# Designing a helical minibinder for thioredoxin

The binder covers the surface around the active site of thioredoxin, a small redox protein. An exposed tryptophan and neighbouring prolines and aliphatic residues form a largely nonpolar patch, with accessible loop backbone running through it and polar side chains along one edge.

The target sequence is: MSEIILTEDNFDNEVLQSDVPVLVDFWAPWCGPCRVQGPIIEELAKDMAGKPAKIGKLNVDEHNAISTKYDILSIPTLGIFKGGQMVEQFVGVQAKDKLQAALEKHA

The starting design, a 78-residue minibinder, is: SRFMRLLRRVKREAEREFMEVVRSARSEEELMERFERVRERLVRRYGRGLSEEELFEMEFMLSTLMFIFKRLYRRLNQ

Folding the sequences together gives this model.
Amino acid sequence: MSEIILTEDNFDNEVLQSDVPVLVDFWAPWCGPCRVQGPIIEELAKDMAGKPAKIGKLNVDEHNAISTKYDILSIPTLGIFKGGQMVEQFVGVQAKDKLQAALEKHA
Amino acid sequence: SRFMRLLRRVKREAEREFMEVVRSARSEEELMERFERVRERLVRRYGRGLSEEELFEMEFMLSTLMFIFKRLYRRLNQ
């Protein structure tokens, strides 16, 4: 299972209305460290298949309103959403096991 | 530390160069092409001899500045 491509149009439904925690990778194609984070997120999405969690990516170049709303100040930033709110935030490149543990914590 | 002093120097230089790009770029496409050239040059010039961790930190700082200055460009040219 691959990560969800998040947009301004689907963010509410896929992330804010979700019954399970959602990890969101805030990234941009020109961001070097984001290119390191991307494969980690892809691997995590595979590992979390069938588990009570969702993995998504939001391109901040295309969907600036969302990154502005959540006060994203640097990229990559990983946010964990649960119950309509960002409940954790990690700035910079993050290891798979740390992100997995954070998703499980909020499950 | 010696790396932290280097990082501050690179940050100041990047801020000056990214601001010049913001002032003069005629499109977002041109803006990002010129930002990338600045980033590449700074990494080439100052990244020699850095550990992988130090290089990632420098790249992260530069990416953060590019994010900030691109948002500034958008505000000024809305």

Its third helix supplies nearly the whole interface, joined by binder M32 from the second helix. Each variant is compared with the template, meaning the best design so far. All structures and outcomes here are computed predictions, and none comes from an experiment.

## 1. M66E

Binder M66, in the third helix, rests against target W30. Relative to the template, M66E is likely to be highly detrimental to predicted binding.

The variant has no reliable predicted placement on the target, so its contacts cannot be read. Plausibly, a charged carboxylate is a poor substitute for methionine against a tryptophan ring.

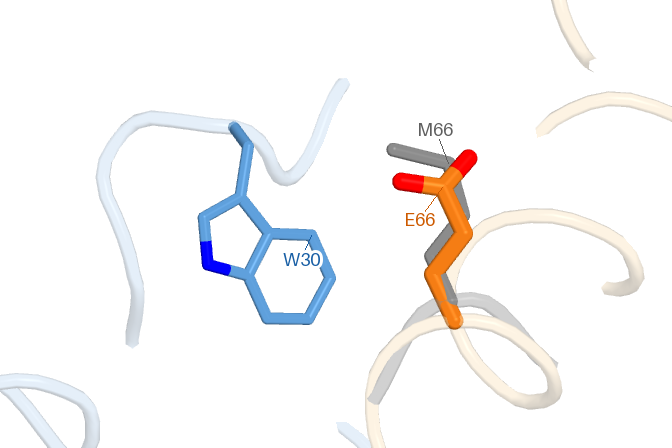
M66E is shown with the old side chain in gray, the new one in orange and target W30 in blue. Here and below, any dashes link polar atoms that lie close in one sampled model; the text follows the consensus of the predictions, so the two can differ.

## 2. F56V

Binder F56, earlier in the same helix, lies against target V36. In the prediction, F56V seems to leave affinity about intact, and the template keeps F56.

Valine only grazes target P33 and V93, while binder R71 gains a hydrogen bond to target S67. The aromatic ring appears dispensable here.

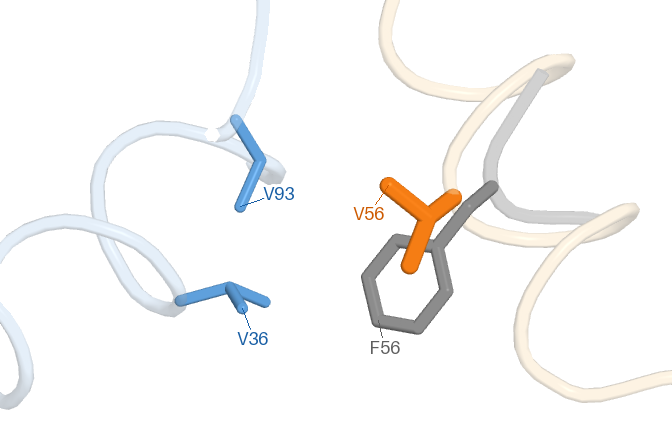
F56V is shown with target V36 and V93.

## 3. F56R

F56R replaces the same phenylalanine, beside target V36, with a long, charged side chain. The predicted call is little effect on binding, and the change is not kept.

Arginine makes no lasting contact with the target, and binder R71 loses its hydrogen bond to target T68. The position probably lies near enough to the rim for a charge to escape into solvent.

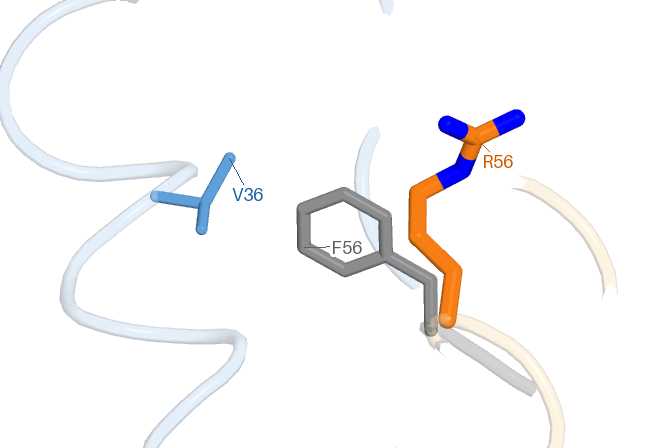
F56R is shown with target V36.

## 4. R74H

Binder R74, near the end of the third helix, hydrogen-bonds to the backbone of target D61. For R74H, computed binding shows a large loss relative to the template.

Histidine finds no stable partner on the target. It is probably too short to reach the backbone that arginine engages.

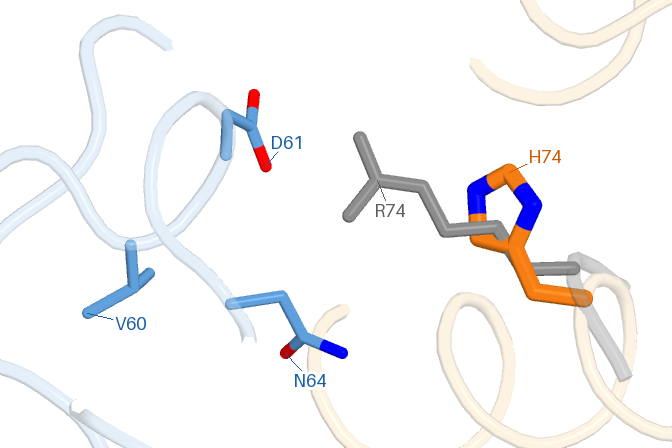
R74H is shown with target V60, D61 and N64.

## 5. T64A

Binder T64, midway along the third helix, sits against target S74. The prediction marks T64A as probably a much worse binder.

No dependable model of the complex emerges. Alanine removes both a hydroxyl and a methyl group, and this variant alone cannot tell us which matters.

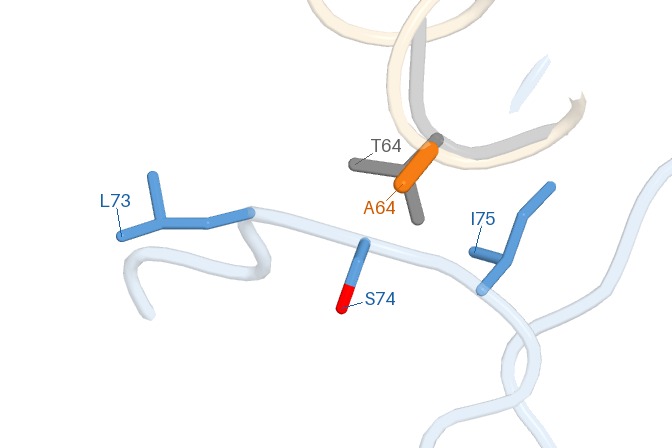
T64A is shown with target L73, S74 and I75.

## 6. K70P

Binder K70, in the third helix, lies against target D61 and forms a salt bridge with it. K70P is predicted to be strongly detrimental to binding.

The binder's position becomes uncertain. Proline removes the positive charge and also tends to break helices, so the loss cannot be assigned to the salt bridge alone.

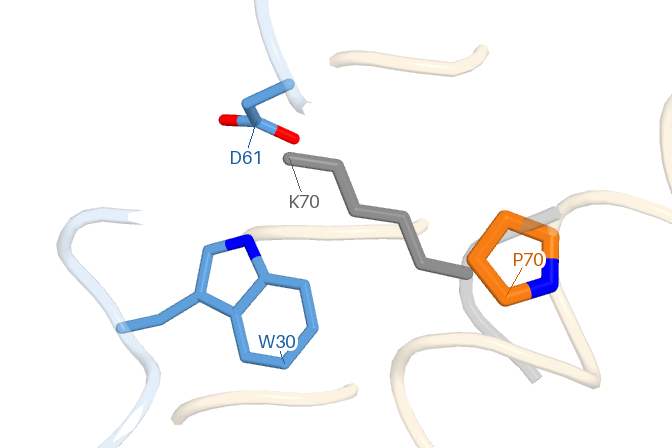
K70P is shown with target W30 and D61.

## 7. F67N

Binder F67 projects from the third helix to nestle among target W30, V60, I72, L73, S74 and I75. F67N seems to diminish modelled affinity sharply.

The prediction no longer settles on a trustworthy binding mode. A small polar amide presumably cannot fill the nonpolar hollow that the ring occupies.

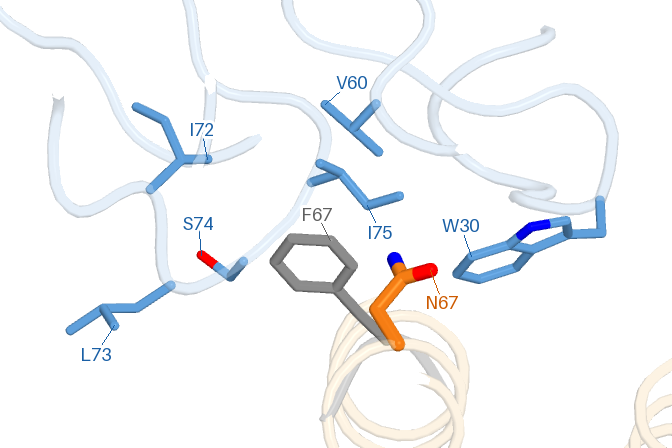
F67N, laid onto the earlier design's pose, is shown with target W30, V60, I72, L73, S74 and I75.

## 8. T64S

T64S removes the methyl group of binder T64, beside target S74, and retains the hydroxyl. The predicted call is enhanced binding, and this variant becomes the template.

Serine still touches target S74 and adds a hydrogen bond to the backbone of target I75. Binder I68 now meets target L73, while binder F67 loses contact with target S74 and binder R71 loses its bond to target T68. Read alongside T64A, this suggests that the hydroxyl is useful and approaches the target backbone more easily without the methyl.

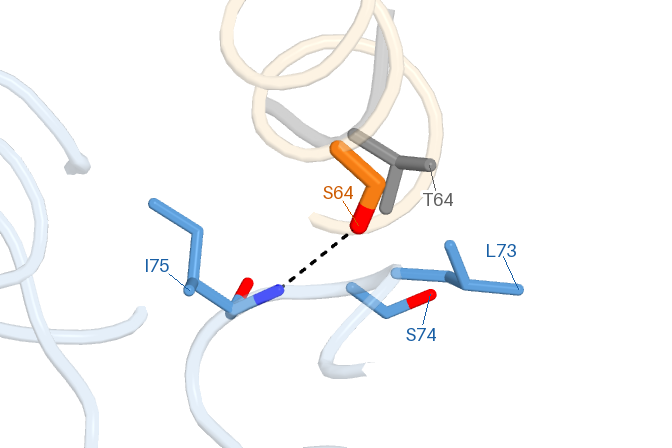
T64S is shown with target L73, S74 and I75.

## 9. F60H

In the new template, binder F60 in the third helix contacts target S74, I75, P76, V91 and G92. For F60H, the computed result is a large loss of binding.

Histidine hydrogen-bonds to the backbone of target I75 but keeps its packing only against G92. The new bond apparently cannot repay the lost nonpolar contact.

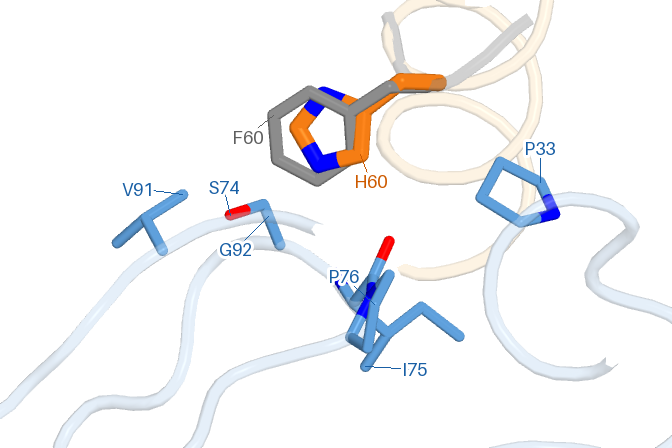
F60H is shown with target P33, S74, I75, P76, V91 and G92.

## 10. I68L

Binder I68, in the third helix, leans on target L73. By prediction, I68L is probably a better binder, and it joins T64S in the template.

Leucine touches the same target residue, so the contacts do not explain the gain. Moving the branch away from the backbone may suit the helix better or improve the fit.

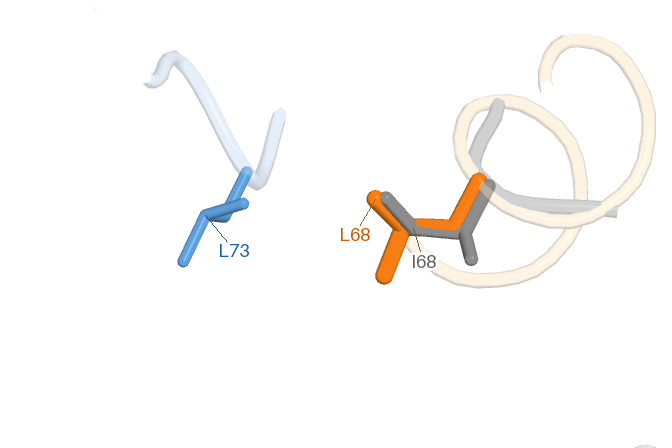
I68L is shown with target L73.

## 11. F60H with L68 present

F60H now enters the template carrying L68, where binder F60 still contacts target S74, I75, P76, V91 and G92. The change is expected to be highly detrimental to binding.

Histidine touches only target G92, this time without the backbone hydrogen bond. The same outcome on both templates suggests that this patch prefers the larger, less polar ring.

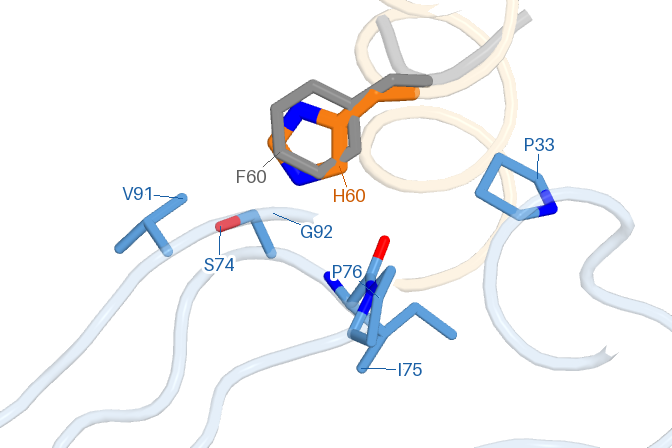
F60H is shown with target P33, S74, I75, P76, V91 and G92.

## 12. F56M

In the current template, binder F56 touches target P33, V36 and V93. F56M seems to enhance predicted affinity and is carried forward with T64S and I68L.

Methionine keeps target P33 and V36 and adds no partner, so the contacts give no clear explanation. A flexible nonpolar chain may fit this rim better than a rigid ring, a short valine or a charged arginine, although the latter two were tried on an earlier template.

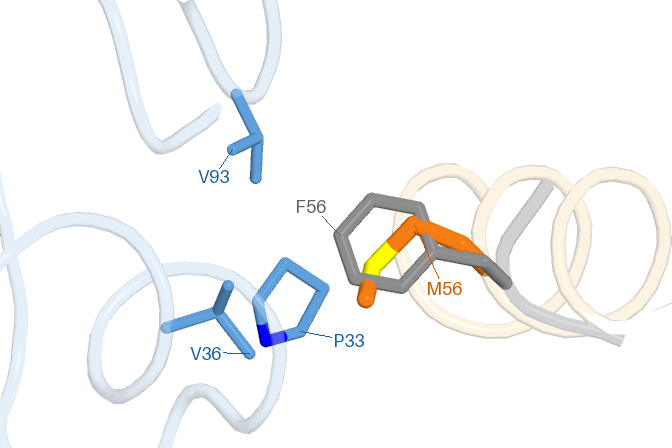
F56M is shown with target P33, V36 and V93.

## 13. M32Q

Binder M32 reaches from the second helix to target W30. The prediction makes M32Q probably a neutral change, and the template retains methionine.

Glutamine also lies against target W30. A polar side chain of similar length seems adequate, perhaps because its amide can stay exposed to water.

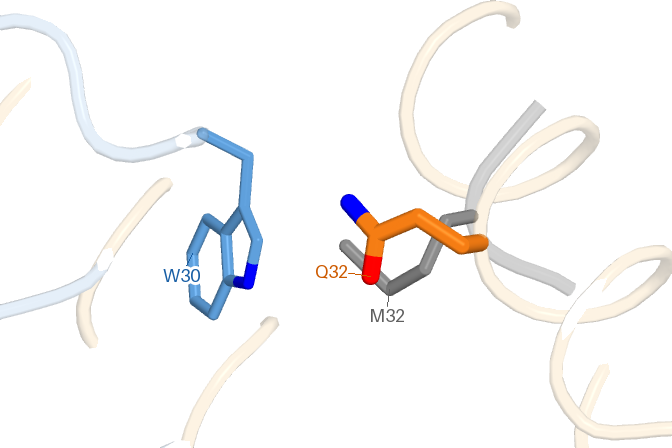
M32Q is shown with target W30.

## 14. L68T

L68T places a smaller, polar residue where binder L68 meets target L73. The predicted call is reduced binding, so leucine stays.

Threonine only brushes target L73. Binder S64 loses its hydrogen bond to the target I75 backbone, although binder R71 regains its bond to target T68. Threonine probably lacks the nonpolar reach with which leucine or isoleucine steadies the helix against this loop.

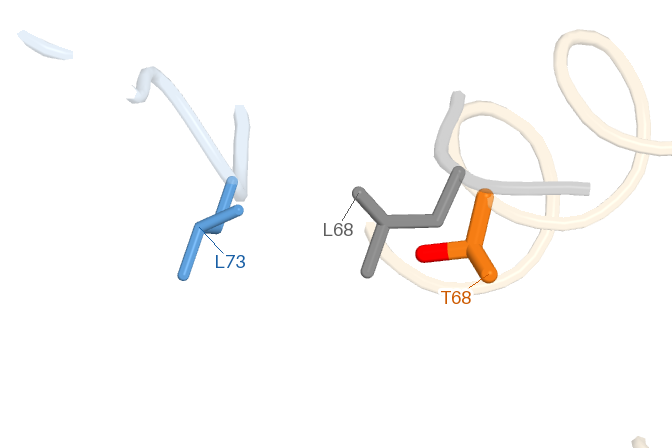
L68T is shown with target L73.

## 15. S63T

Binder S63, in the third helix, sits against the target's active-site C31 in this template. For S63T, computed binding shows a loss.

Threonine contacts target P33 instead. The extra methyl may crowd a spot where the helix passes close to the target.

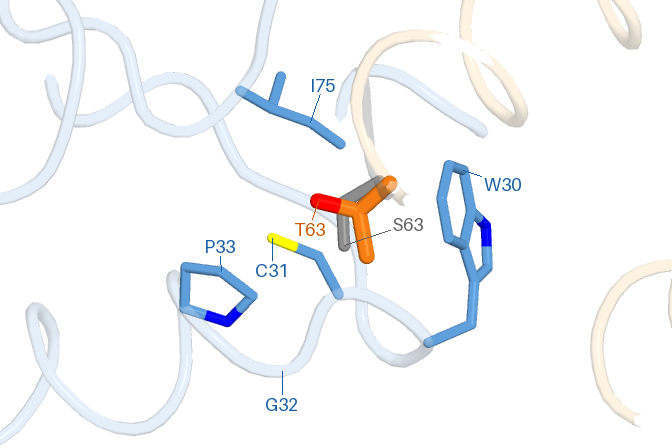
S63T is shown with target W30, C31, G32, P33 and I75.

## 16. R74E

R74E reverses the charge of binder R74, which hydrogen-bonds to the backbone of target D61. The prediction points to a probably far weaker binder.

Glutamate makes only glancing contact with target N64. Binder S64 loses its bond to target I75 and binder L68 leaves target L73, while binder R71 gains a bond to target T68. Like histidine, glutamate fails to replace arginine's backbone bond, and it may also be repelled by the acidic target D61.

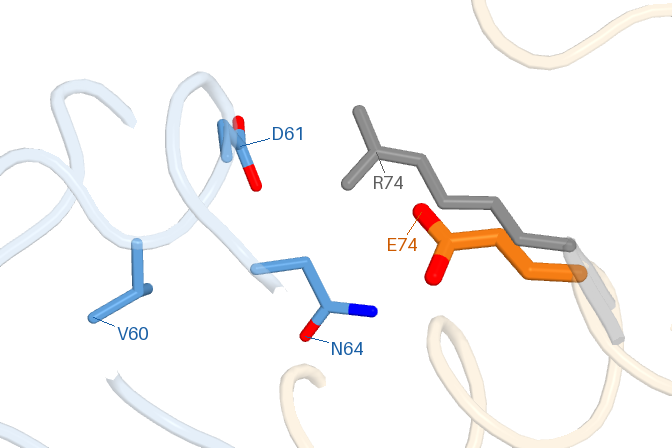
R74E is shown with target V60, D61 and N64.

## 17. M66V

M66V puts a short, branched, nonpolar residue where binder M66 lies along target W30. It is likely to be very detrimental to predicted binding.

Valine still touches target W30, but binder S63 loses target C31, and both the hydrogen bond from binder S64 and the packing of binder F67 with target I75 disappear. Together with M66E, this suggests that methionine's length and shape matter as well as its nonpolar character.

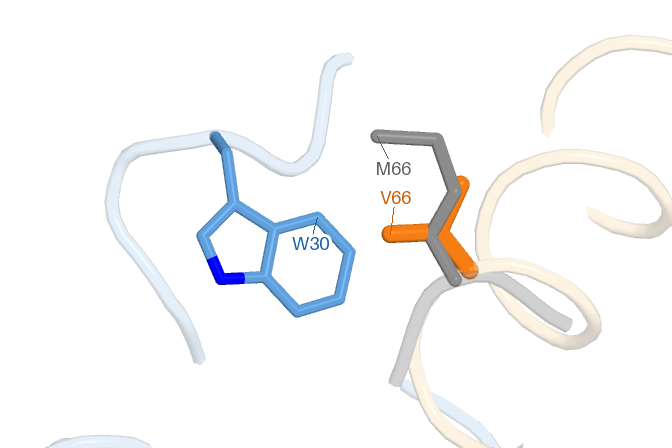
M66V is shown with target W30.

## 18. E59W

Binder E59, in the third helix, rests against target P33. E59W seems to diminish computed affinity and is not kept.

Tryptophan also touches target P33, and binder R39 gains a hydrogen bond to the backbone of target W30. These contacts do not account for the loss, which may reflect the added bulk or the missing charge.

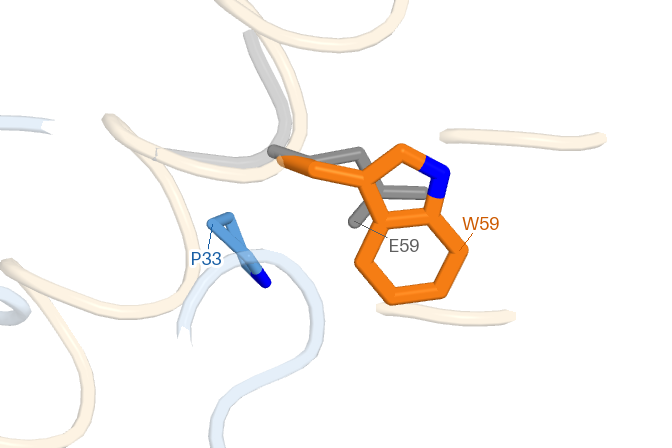
E59W is shown with target P33.

## What thioredoxin wants from a binder

The best design overall is F56M+T64S+I68L. It is predicted to bind far better than the starting design, with a confidently modelled interface.

Its sequence is: SRFMRLLRRVKREAEREFMEVVRSARSEEELMERFERVRERLVRRYGRGLSEEELMEMEFMLSSLMFLFKRLYRRLNQ

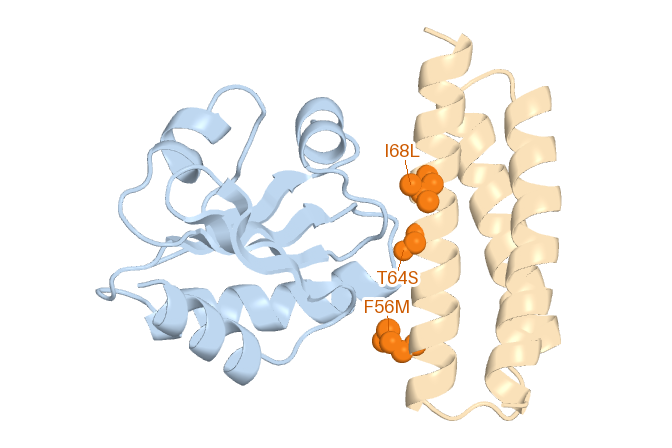
The whole final complex is shown with the target in pale blue, the binder in pale orange and the side chains that differ from the start as orange spheres.

The predictions favor a helix with a nonpolar centre. Binder F60 covers the patch around target P76 and V91, binder F67 sits among target W30, V60 and I75, and binder M66 lies along target W30. At the flanks, they favor leucine at binder position 68, against target L73, and methionine at position 56, against target P33 and V36.

At binder positions 63 and 64, serine is preferred to threonine, with S64 offering its hydroxyl to the target I75 backbone. Near target D61, the predictions favor keeping the long, positive binder residues K70 and R74, which engage its side chain and backbone respectively.

Binder positions 32 and 56 appear the most tolerant. The predictions argue against smaller or more polar residues at binder positions 60, 66, 67 and 68, losing the hydroxyl at 64, proline at 70, histidine or glutamate at 74, and tryptophan at 59.